# Fitting a minibinder to a Mor family protein

A surface that mixes greasy and charged side chains poses a chemical problem: a binder must cover the nonpolar patches without cutting charges off from water or a partner. The target here, a Mor transcription activator family protein from Comamonadaceae, offered such a site, mostly helical, with leucines and alanines among glutamates and arginines. All structures and binding effects described here were predicted by a model, and none was measured at the bench.

Target sequence, possibly one domain of the protein: MQPIEPDRIDPIAILREELIAAGIAHGADRCEELAENVVQRYVRRLGGMPVYVRSQRARDSAKVADEIYQKFNGVNTKALAREYGKSARTVQRIILARRAAANSQR

Starting minibinder, 79 residues: SMLKEMVLAVLEGPDEQGGGNAAFFLGALANLARRFGSAREVVSVMTPAHRRALRETYEEFAENFRDNEYARRIYELLQ

The predicted pose of the binder on its target:
């Protein structure tokens, strides 16, 4: 039985660190933006959702969910998904969660 | 491998040769090669187009890379 302890390696931190260091050493303008673009491509290559894009804006996610709920008209789930860069399933879950919260206020 | 996927992420953007960021991308590849101890593995995933572009970058920005051991190792493997 092998222990599954991926532990201390954080490949995203490693990649970001080395990219920023290269920007400083070799004179790239806005190296943080370039590094983040590469990190997003790396995450995408691993087959993951762009999870870290959302973490940068996680504090504003409640505002986005409220906007989606306010704009929902009963039939525009796919249009909202396109507008906000989310899957239709995610939009449905946001709408259902907001509806459930509204009902529980009673 | 982790290193190969990182290198591919650096190389796949449309911006890797544009706008004077070429030295940054070669420097990033050199830093990854140093971090993982293998310029050979970094070069192993490059297409002929990547190799040509990076060879030209090293030659154009030679002063920037004069003291960069792993950029030089990458360049030697691109020959």
């Amino acid at each position: 039985m092998q222990p599954i302890e991926p532990d201390r390696i954080d490949p995203i931190a490693i990649l970001r660190e080395e990219l920023i260091a290269a920007g400083i050493a070799h004179g790239a303008d806005r190296c943080e933006e370039l590094a983040e673009n590469v990190v997003q491509r790396y995450v995408r290559r691993l087959g993951g959702m762009p999870v870290y894009v959302r973490s940068q804006r996680a504090r504003d996610s409640a505002k986005v969910a409220d906007e989606i709920y306010q704009k929902f008209n009963g039939v525009n789930t796919k249009a909202l998904a396109r507008e906000y860069g989310k899957s239709a399933r995610t939009v449905q879950r946001i709408i259902l969660a907001r509806r459930a919260a509204a009902n529980s206020q009673r | 491998s982790m290193l190969k996927e990182m290198v591919l992420a650096v190389l796949e953007g449309p911006d890797e040769q544009g706008g004077g960021n070429a030295a940054f991308f070669l420097g990033a590849l050199a830093n990854l090669a140093r971090r993982f101890g293998s310029a050979r593995e970094v070069v192993s995933v490059m297409t002929p187009a990547h190799r040509r572009a990076l060879r030209e970058t090293y030659e154009e920005f030679a002063e920037n890379f004069r003291d960069n051991e792993y950029a030089r190792r990458i360049y030697e493997l691109l020959q």

In the starting model, the binder's first helix lay against target P11, L15, R41, Y42 and R45. Its second helix covered target L19, A22 and their neighbours, and its fourth reached target H26. A script chose the mutations, and each trial was compared with the baseline, the best design up to that point. Mutated residues always belong to the binder.

## Trial 1: M6->F, G13->K, F25->Y

M6 rested against target P11, L15 and Y42, while G13 grazed target R41 and F25 grazed target V38. With all three replaced, the modelled interaction got much weaker, and no reliable pose emerged. A rigid ring may fit poorly where flexible methionine sat, and lysine may be repelled by R41, but these effects could not be separated.

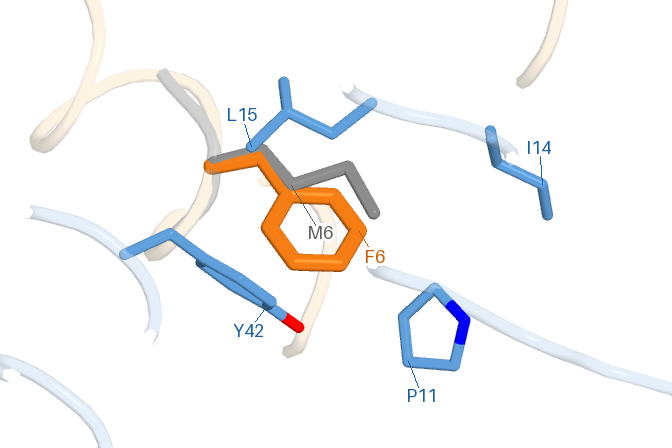
M6->F overlaid on the earlier pose near target P11, I14, L15 and Y42, with the old side chain gray, the new one orange and target residues blue. Each close-up shows one of several predicted models, with close polar atoms joined by dashes; the text goes by what most predictions agree on, which may be fewer bonds.

## Trial 2: F24->V

F24 spread its ring across target L19, A22, G23, A28 and L34. Valine here was expected to reduce affinity greatly, and the model could not place the binder with confidence. Alanine and glycine leave room on a surface for a large side chain to fill, and valine was probably too short to do so.

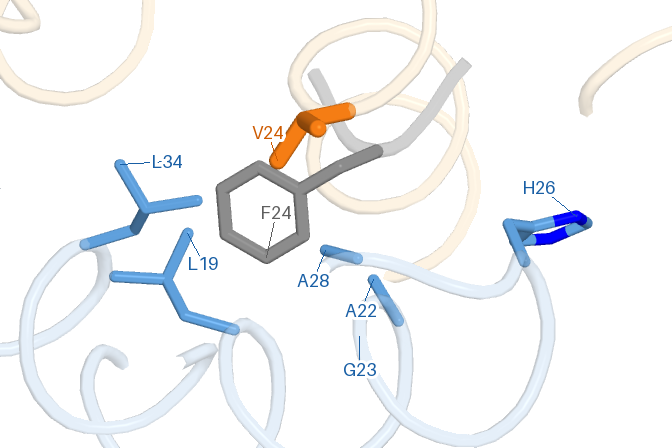
F24->V overlaid on the earlier pose, with target L19, A22, G23, A28 and L34.

## Trial 3: M6->L, A9->Q, G13->E

M6 contacted target P11, L15 and Y42, and G13 lay at the edge of target R41. A9 sat against target R41 and Y42, with a backbone hydrogen bond to R41. The modelled interaction weakened sharply, leaving no dependable pose. Glutamine may have crowded the space alanine occupied, though either other mutation could have contributed.

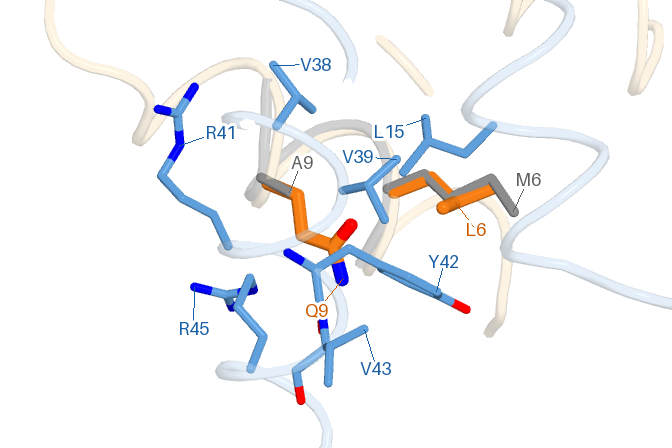
A9->Q and M6->L overlaid on the earlier pose, with target L15, V38, R41, Y42 and R45.

## Trial 4: V7->S

V7, in the first helix, had no lasting contact with the target. Serine was expected to enhance affinity, and this variant became the baseline.

S7 made no steady contact either. The gains appeared far along the chain, where binder N64 hydrogen-bonded to the backbone of target H26 and binder N68 settled against that histidine. The smaller residue may have shifted how the binder's helices sat together, but the contacts did not reveal a mechanism.

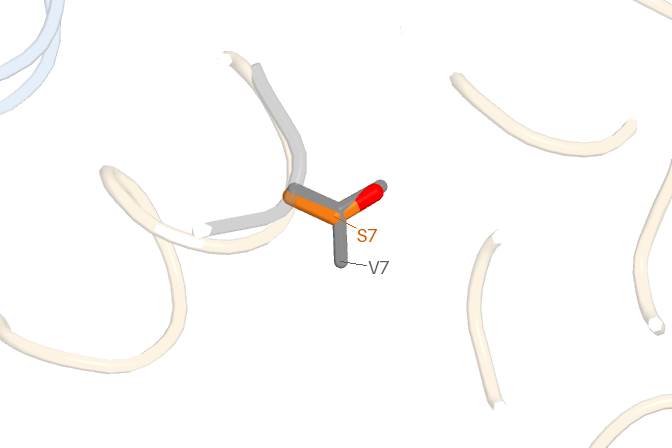
V7->S, with no target residue close enough to be drawn.

## Trial 5: L8->A

L8 leaned on target R45. Trimming it to alanine made the modelled interaction far weaker, with no trustworthy pose. Arginine carries a nonpolar stalk beneath its charged tip, and leucine probably covered that stalk in a way a lone methyl group could not.

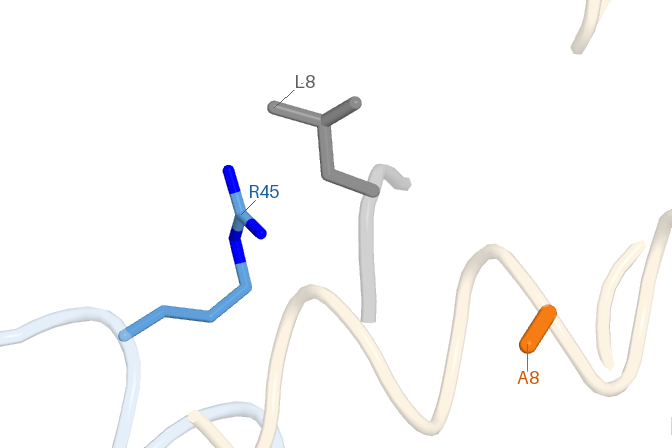
L8->A overlaid on the earlier pose, beside target R45.

## Trial 6: G13->V, N64->D, R66->A

G13 skimmed target R41, and R66 had no steady partner on the target. N64 lay against target H26 and hydrogen-bonded to it, including to its backbone. Together, the mutations were expected to reduce affinity.

V13 brushed target L34, N37, V38 and R41, D64 only grazed H26, and A66 stayed clear. Binder N21 and A23 gained contacts, but binder N68 lost H26 and the A9 backbone bond to target R41 disappeared. Aspartate lacks asparagine's hydrogen bond donor, which may have mattered, although it was not tested alone.

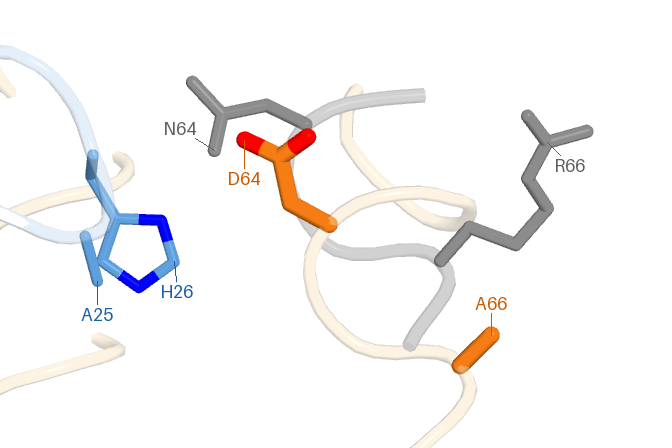
N64->D and R66->A, with target A25 and H26.

## Trial 7: A9->L

A9 nestled against target R41 and Y42 and bonded to R41 through its backbone. Leucine brought a large drop in predicted affinity.

L9 kept those contacts and added target R45, and binder E12 gained a salt bridge to R41. However, binder E5 lost both Y42 and its salt bridge to R45, and binder L8 lost R45 too. The extra bulk apparently displaced its neighbours: a residue can touch more of the target while the interface as a whole suffers.

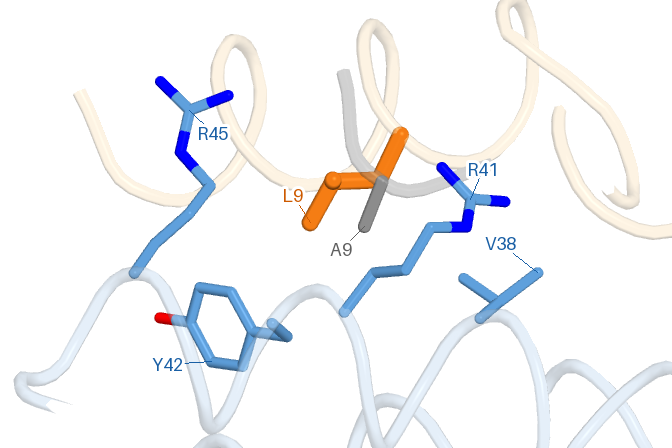
A9->L among target V38, R41, Y42 and R45.

## Trial 8: A23->F

A23, in the second helix, made only glancing contact with target H26. With phenylalanine, the modelled interaction became much weaker and no convincing pose was found. Aromatic rings can stack on histidine, but there may have been too little room for one here.

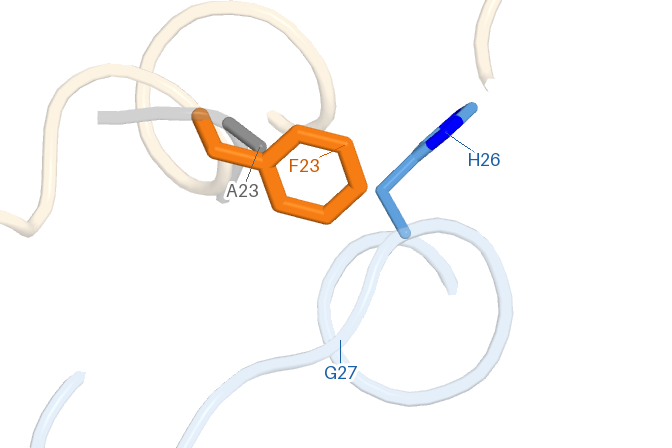
A23->F overlaid on the earlier pose, next to target H26 and G27.

## Trial 9: G13->V, E63->D, L78->I

G13 just reached target R41, while neither E63 nor L78 touched the target consistently. The combination was expected to reduce affinity.

V13 fitted against target N37, V38 and R41, and D63 and I78 remained out of contact. Binder A9 lost its backbone bond to R41, and binder N64 lost its packing and backbone bond with target H26. Those losses may have outweighed the new nonpolar contact.

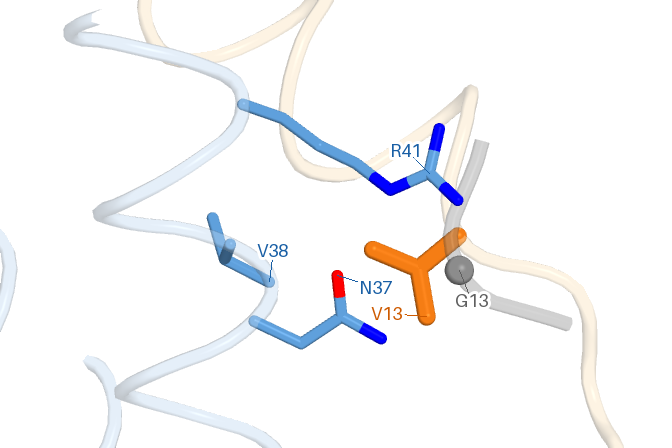
G13->V with target N37, V38 and R41.

## Trial 10: E5->I, L8->V, R35->M

E5 lay on target Y42 and formed a salt bridge with target R45, which L8 also contacted. R35 rested on target I14 and E18 and paired with the charge of E18. Predicted affinity fell steeply, and the binder had no well-defined pose. Losing two complementary charges was a plausible cause, but shortening L8 may also have contributed.

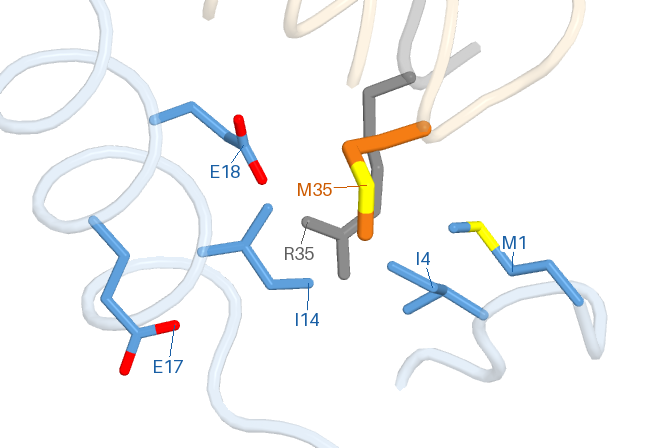
R35->M with target M1, I4, I14, E17 and E18.

## Trial 11: G13->A, Q17->E, L78->I

G13 bordered target R41, Q17 lay against target L34, and L78 had no stable target contact. The modelled interaction got weaker.

A13 lightly touched target N37, V38 and R41, while E17 and I78 held no steady contact. Binder A23 moved onto target H26, but N64 lost its packing and backbone bond there, and the A9 bond to R41 went too. A charged glutamate may suit L34 less than glutamine did, though the change at position 13 could also explain the result.

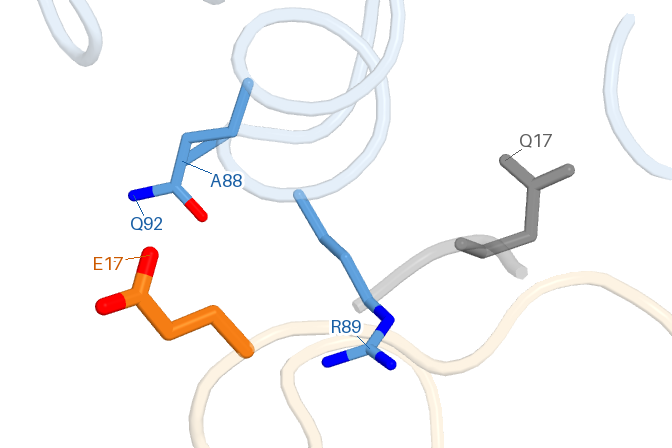
Q17->E, with the old binder overlaid on the new pose, near target A88, R89 and Q92.

## Trial 12: V10->D

V10 sat at the margins of target L19, V38 and R41. Aspartate was expected to reduce affinity substantially, and no credible pose remained. Despite the nearby arginine, these surroundings were largely greasy, so the carboxylate probably paid heavily for losing water. Aspartate also tends to destabilize the middle of a helix.

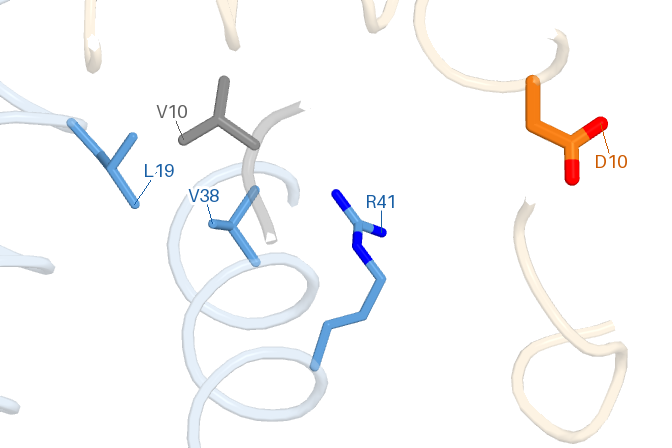
V10->D overlaid on the earlier pose, with target L19, V38 and R41.

## Trial 13: A9->W, V10->M, N64->S

A9 contacted target R41 and Y42, V10 skirted target L19, V38 and R41, and N64 hydrogen-bonded to target H26. The modelled interaction was far weaker, and the binder's placement became uncertain. Given the result with leucine at position 9, crowding by tryptophan was a likely contributor, though it was not isolated.

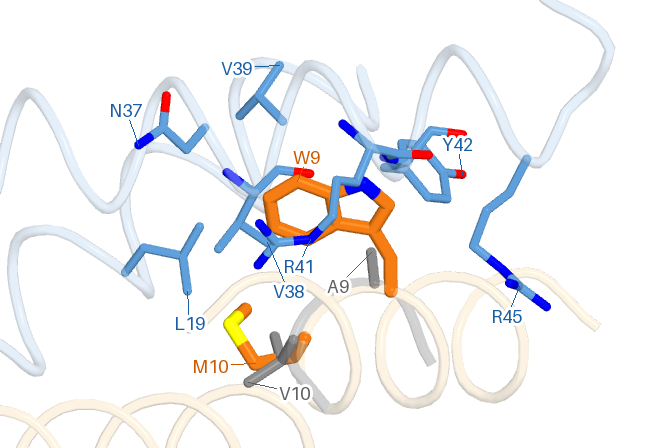
A9->W and V10->M overlaid on the earlier pose, with target L19, V38, R41, Y42 and R45.

## Trial 14: G13->V

Here G13, with its faint contact to target R41, was the only residue changed. Valine was expected to reduce affinity.

V13 packed against target V38, but binder A9 lost its backbone bond to R41 and binder N64 lost its hydrogen bonds to target H26. Valine alone could therefore have accounted for the setbacks in trials 6 and 9, perhaps by nudging the binder enough to disturb a distant contact.

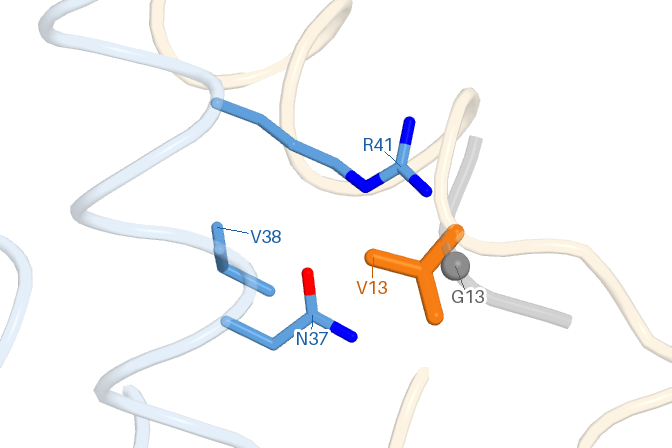
G13->V beside target N37, V38 and R41.

## Trial 15: F24->L

F24 bridged target L19, A22, G23, A28 and L34. With leucine in its place, the modelled interaction weakened.

L24 packed only against G23. Binder A28 picked up target L19, but binder N21 lost target L34, and N64 and N68 each lost a hydrogen bond to target H26. As with valine, nonpolar character was not enough, which suggested that this patch needed the breadth of the ring.

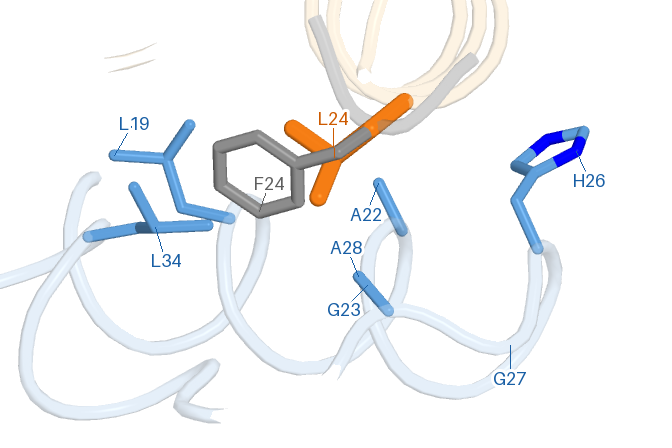
F24->L with target L19, A22, G23, H26, A28 and L34.

## Trial 16: E12->D, Q17->F, N64->L

E12 lay along target R41 and formed a salt bridge with target R45. Q17 contacted target L34, and N64 hydrogen-bonded to target H26. This set was expected to reduce affinity severely.

D12 made only a backbone hydrogen bond to R41, F17 found no steady partner, and L64 merely brushed H26, which binder N68 also released. Aspartate was probably too short to reach R45, and leucine's side chain cannot hydrogen-bond, but their shares of the loss were unknown.

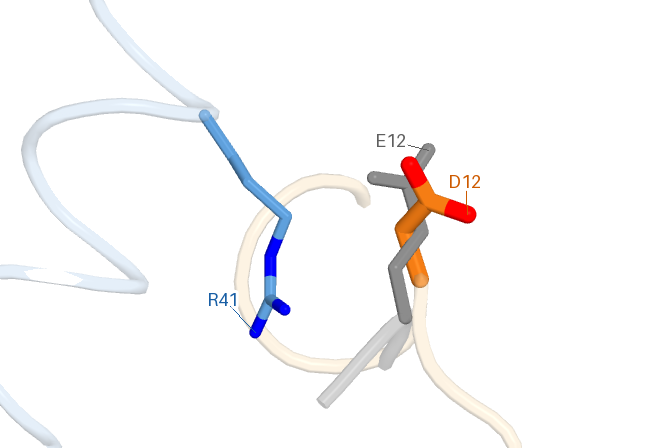
E12->D, with the old binder overlaid on the new pose, beside target R41.

## Trial 17: A9->Y, A23->L, F24->D

A9 sat against target R41 and Y42, A23 grazed target H26, and F24 covered the patch between target L19 and L34. The modelled interaction got very much weaker, with no reliable pose. Enlarging two alanines and putting a charge on a nonpolar patch were all plausible causes.

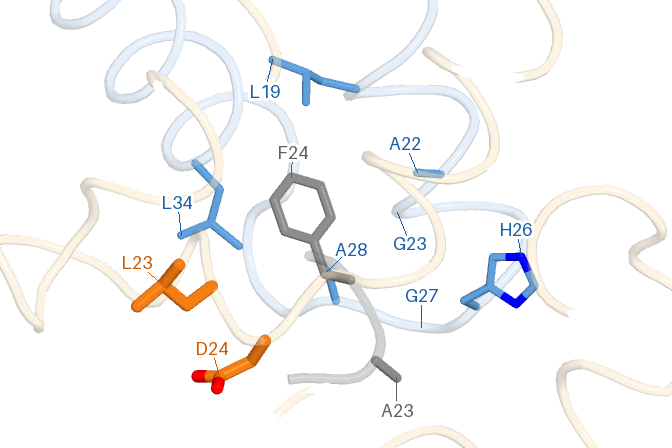
F24->D and A23->L overlaid on the earlier pose, with target L19, A22, G23, H26, A28 and L34.

## Trial 18: G13->V, P14->M, G20->R

G13 lightly contacted target R41, while P14 in the first helix and G20 in the following loop had no steady target contacts. These mutations were expected to enhance affinity, and all three were carried forward.

V13 packed against target N37, V38 and R41. The A9 backbone bond was lost again, but binder E12 gained a salt bridge to R41 and packing on R45, and N64 kept its hold on target H26. Neither M14 nor R20 steadily touched the target. Since valine alone had lowered predicted affinity, one or both must have mattered. Removing a helix-distorting proline may have let the helix accommodate valine, but no variant tested that separately.

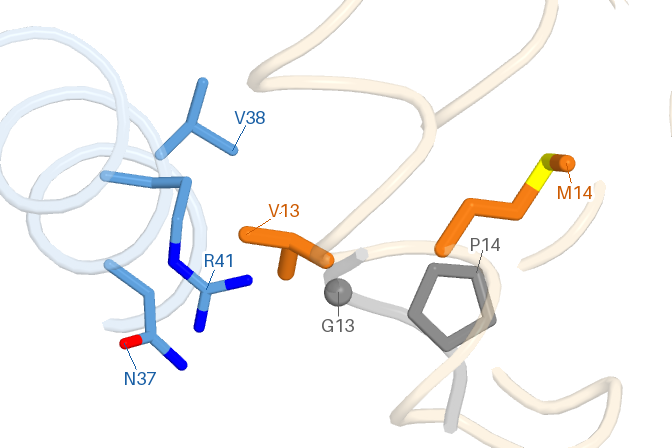
G13->V and P14->M, with target N37, V38 and R41.

## The resulting design

The best design overall came from trial 18 and carried V7->S, G13->V, P14->M and G20->R. Its predicted interface was confident, and its modelled interaction was far stronger than that of the start.

Final sequence: SMLKEMSLAVLEVMDEQGGRNAAFFLGALANLARRFGSAREVVSVMTPAHRRALRETYEEFAENFRDNEYARRIYELLQ

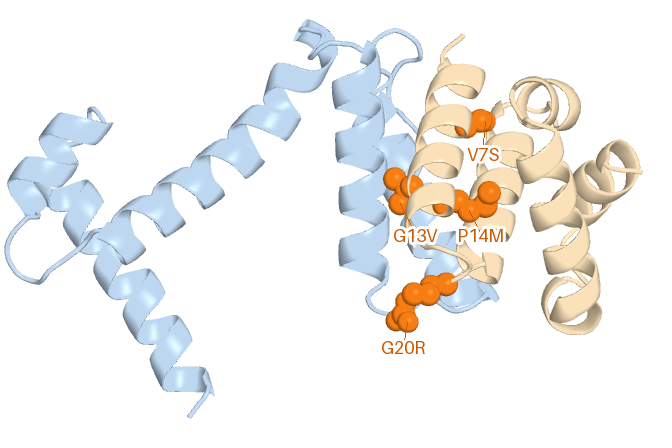
The whole final complex, with the target pale blue, the binder pale orange and side chains that differ from the start as orange spheres.

## What this target wants from a binder

The predictions favor a broad aromatic ring at binder position 24, spanning target L19, A22, G23, A28 and L34. They favor leucine at 8 against target R45, small alanines at 9 and 23, and nonpolar valine at 10. Methionine at 6, against target P11, L15 and Y42, also carried the interface, although it was never changed alone.

Around these contacts, the best model matched charges: binder E5, E12 and E16 paired with target R41 or R45, and binder R34 and R35 with target E17 or E18. Binder N64 and N68 supplied hydrogen bonds to target H26, with F65 packed alongside.

The predictions argue against bulk at 9 or 23, smaller side chains at 8 or 24, and an acid at 10. They favor valine at 13 only alongside the changes at 14 and 20. Together with serine at 7, that result suggests looking beyond the residues that touch the target, and judging each new contact by what it costs elsewhere.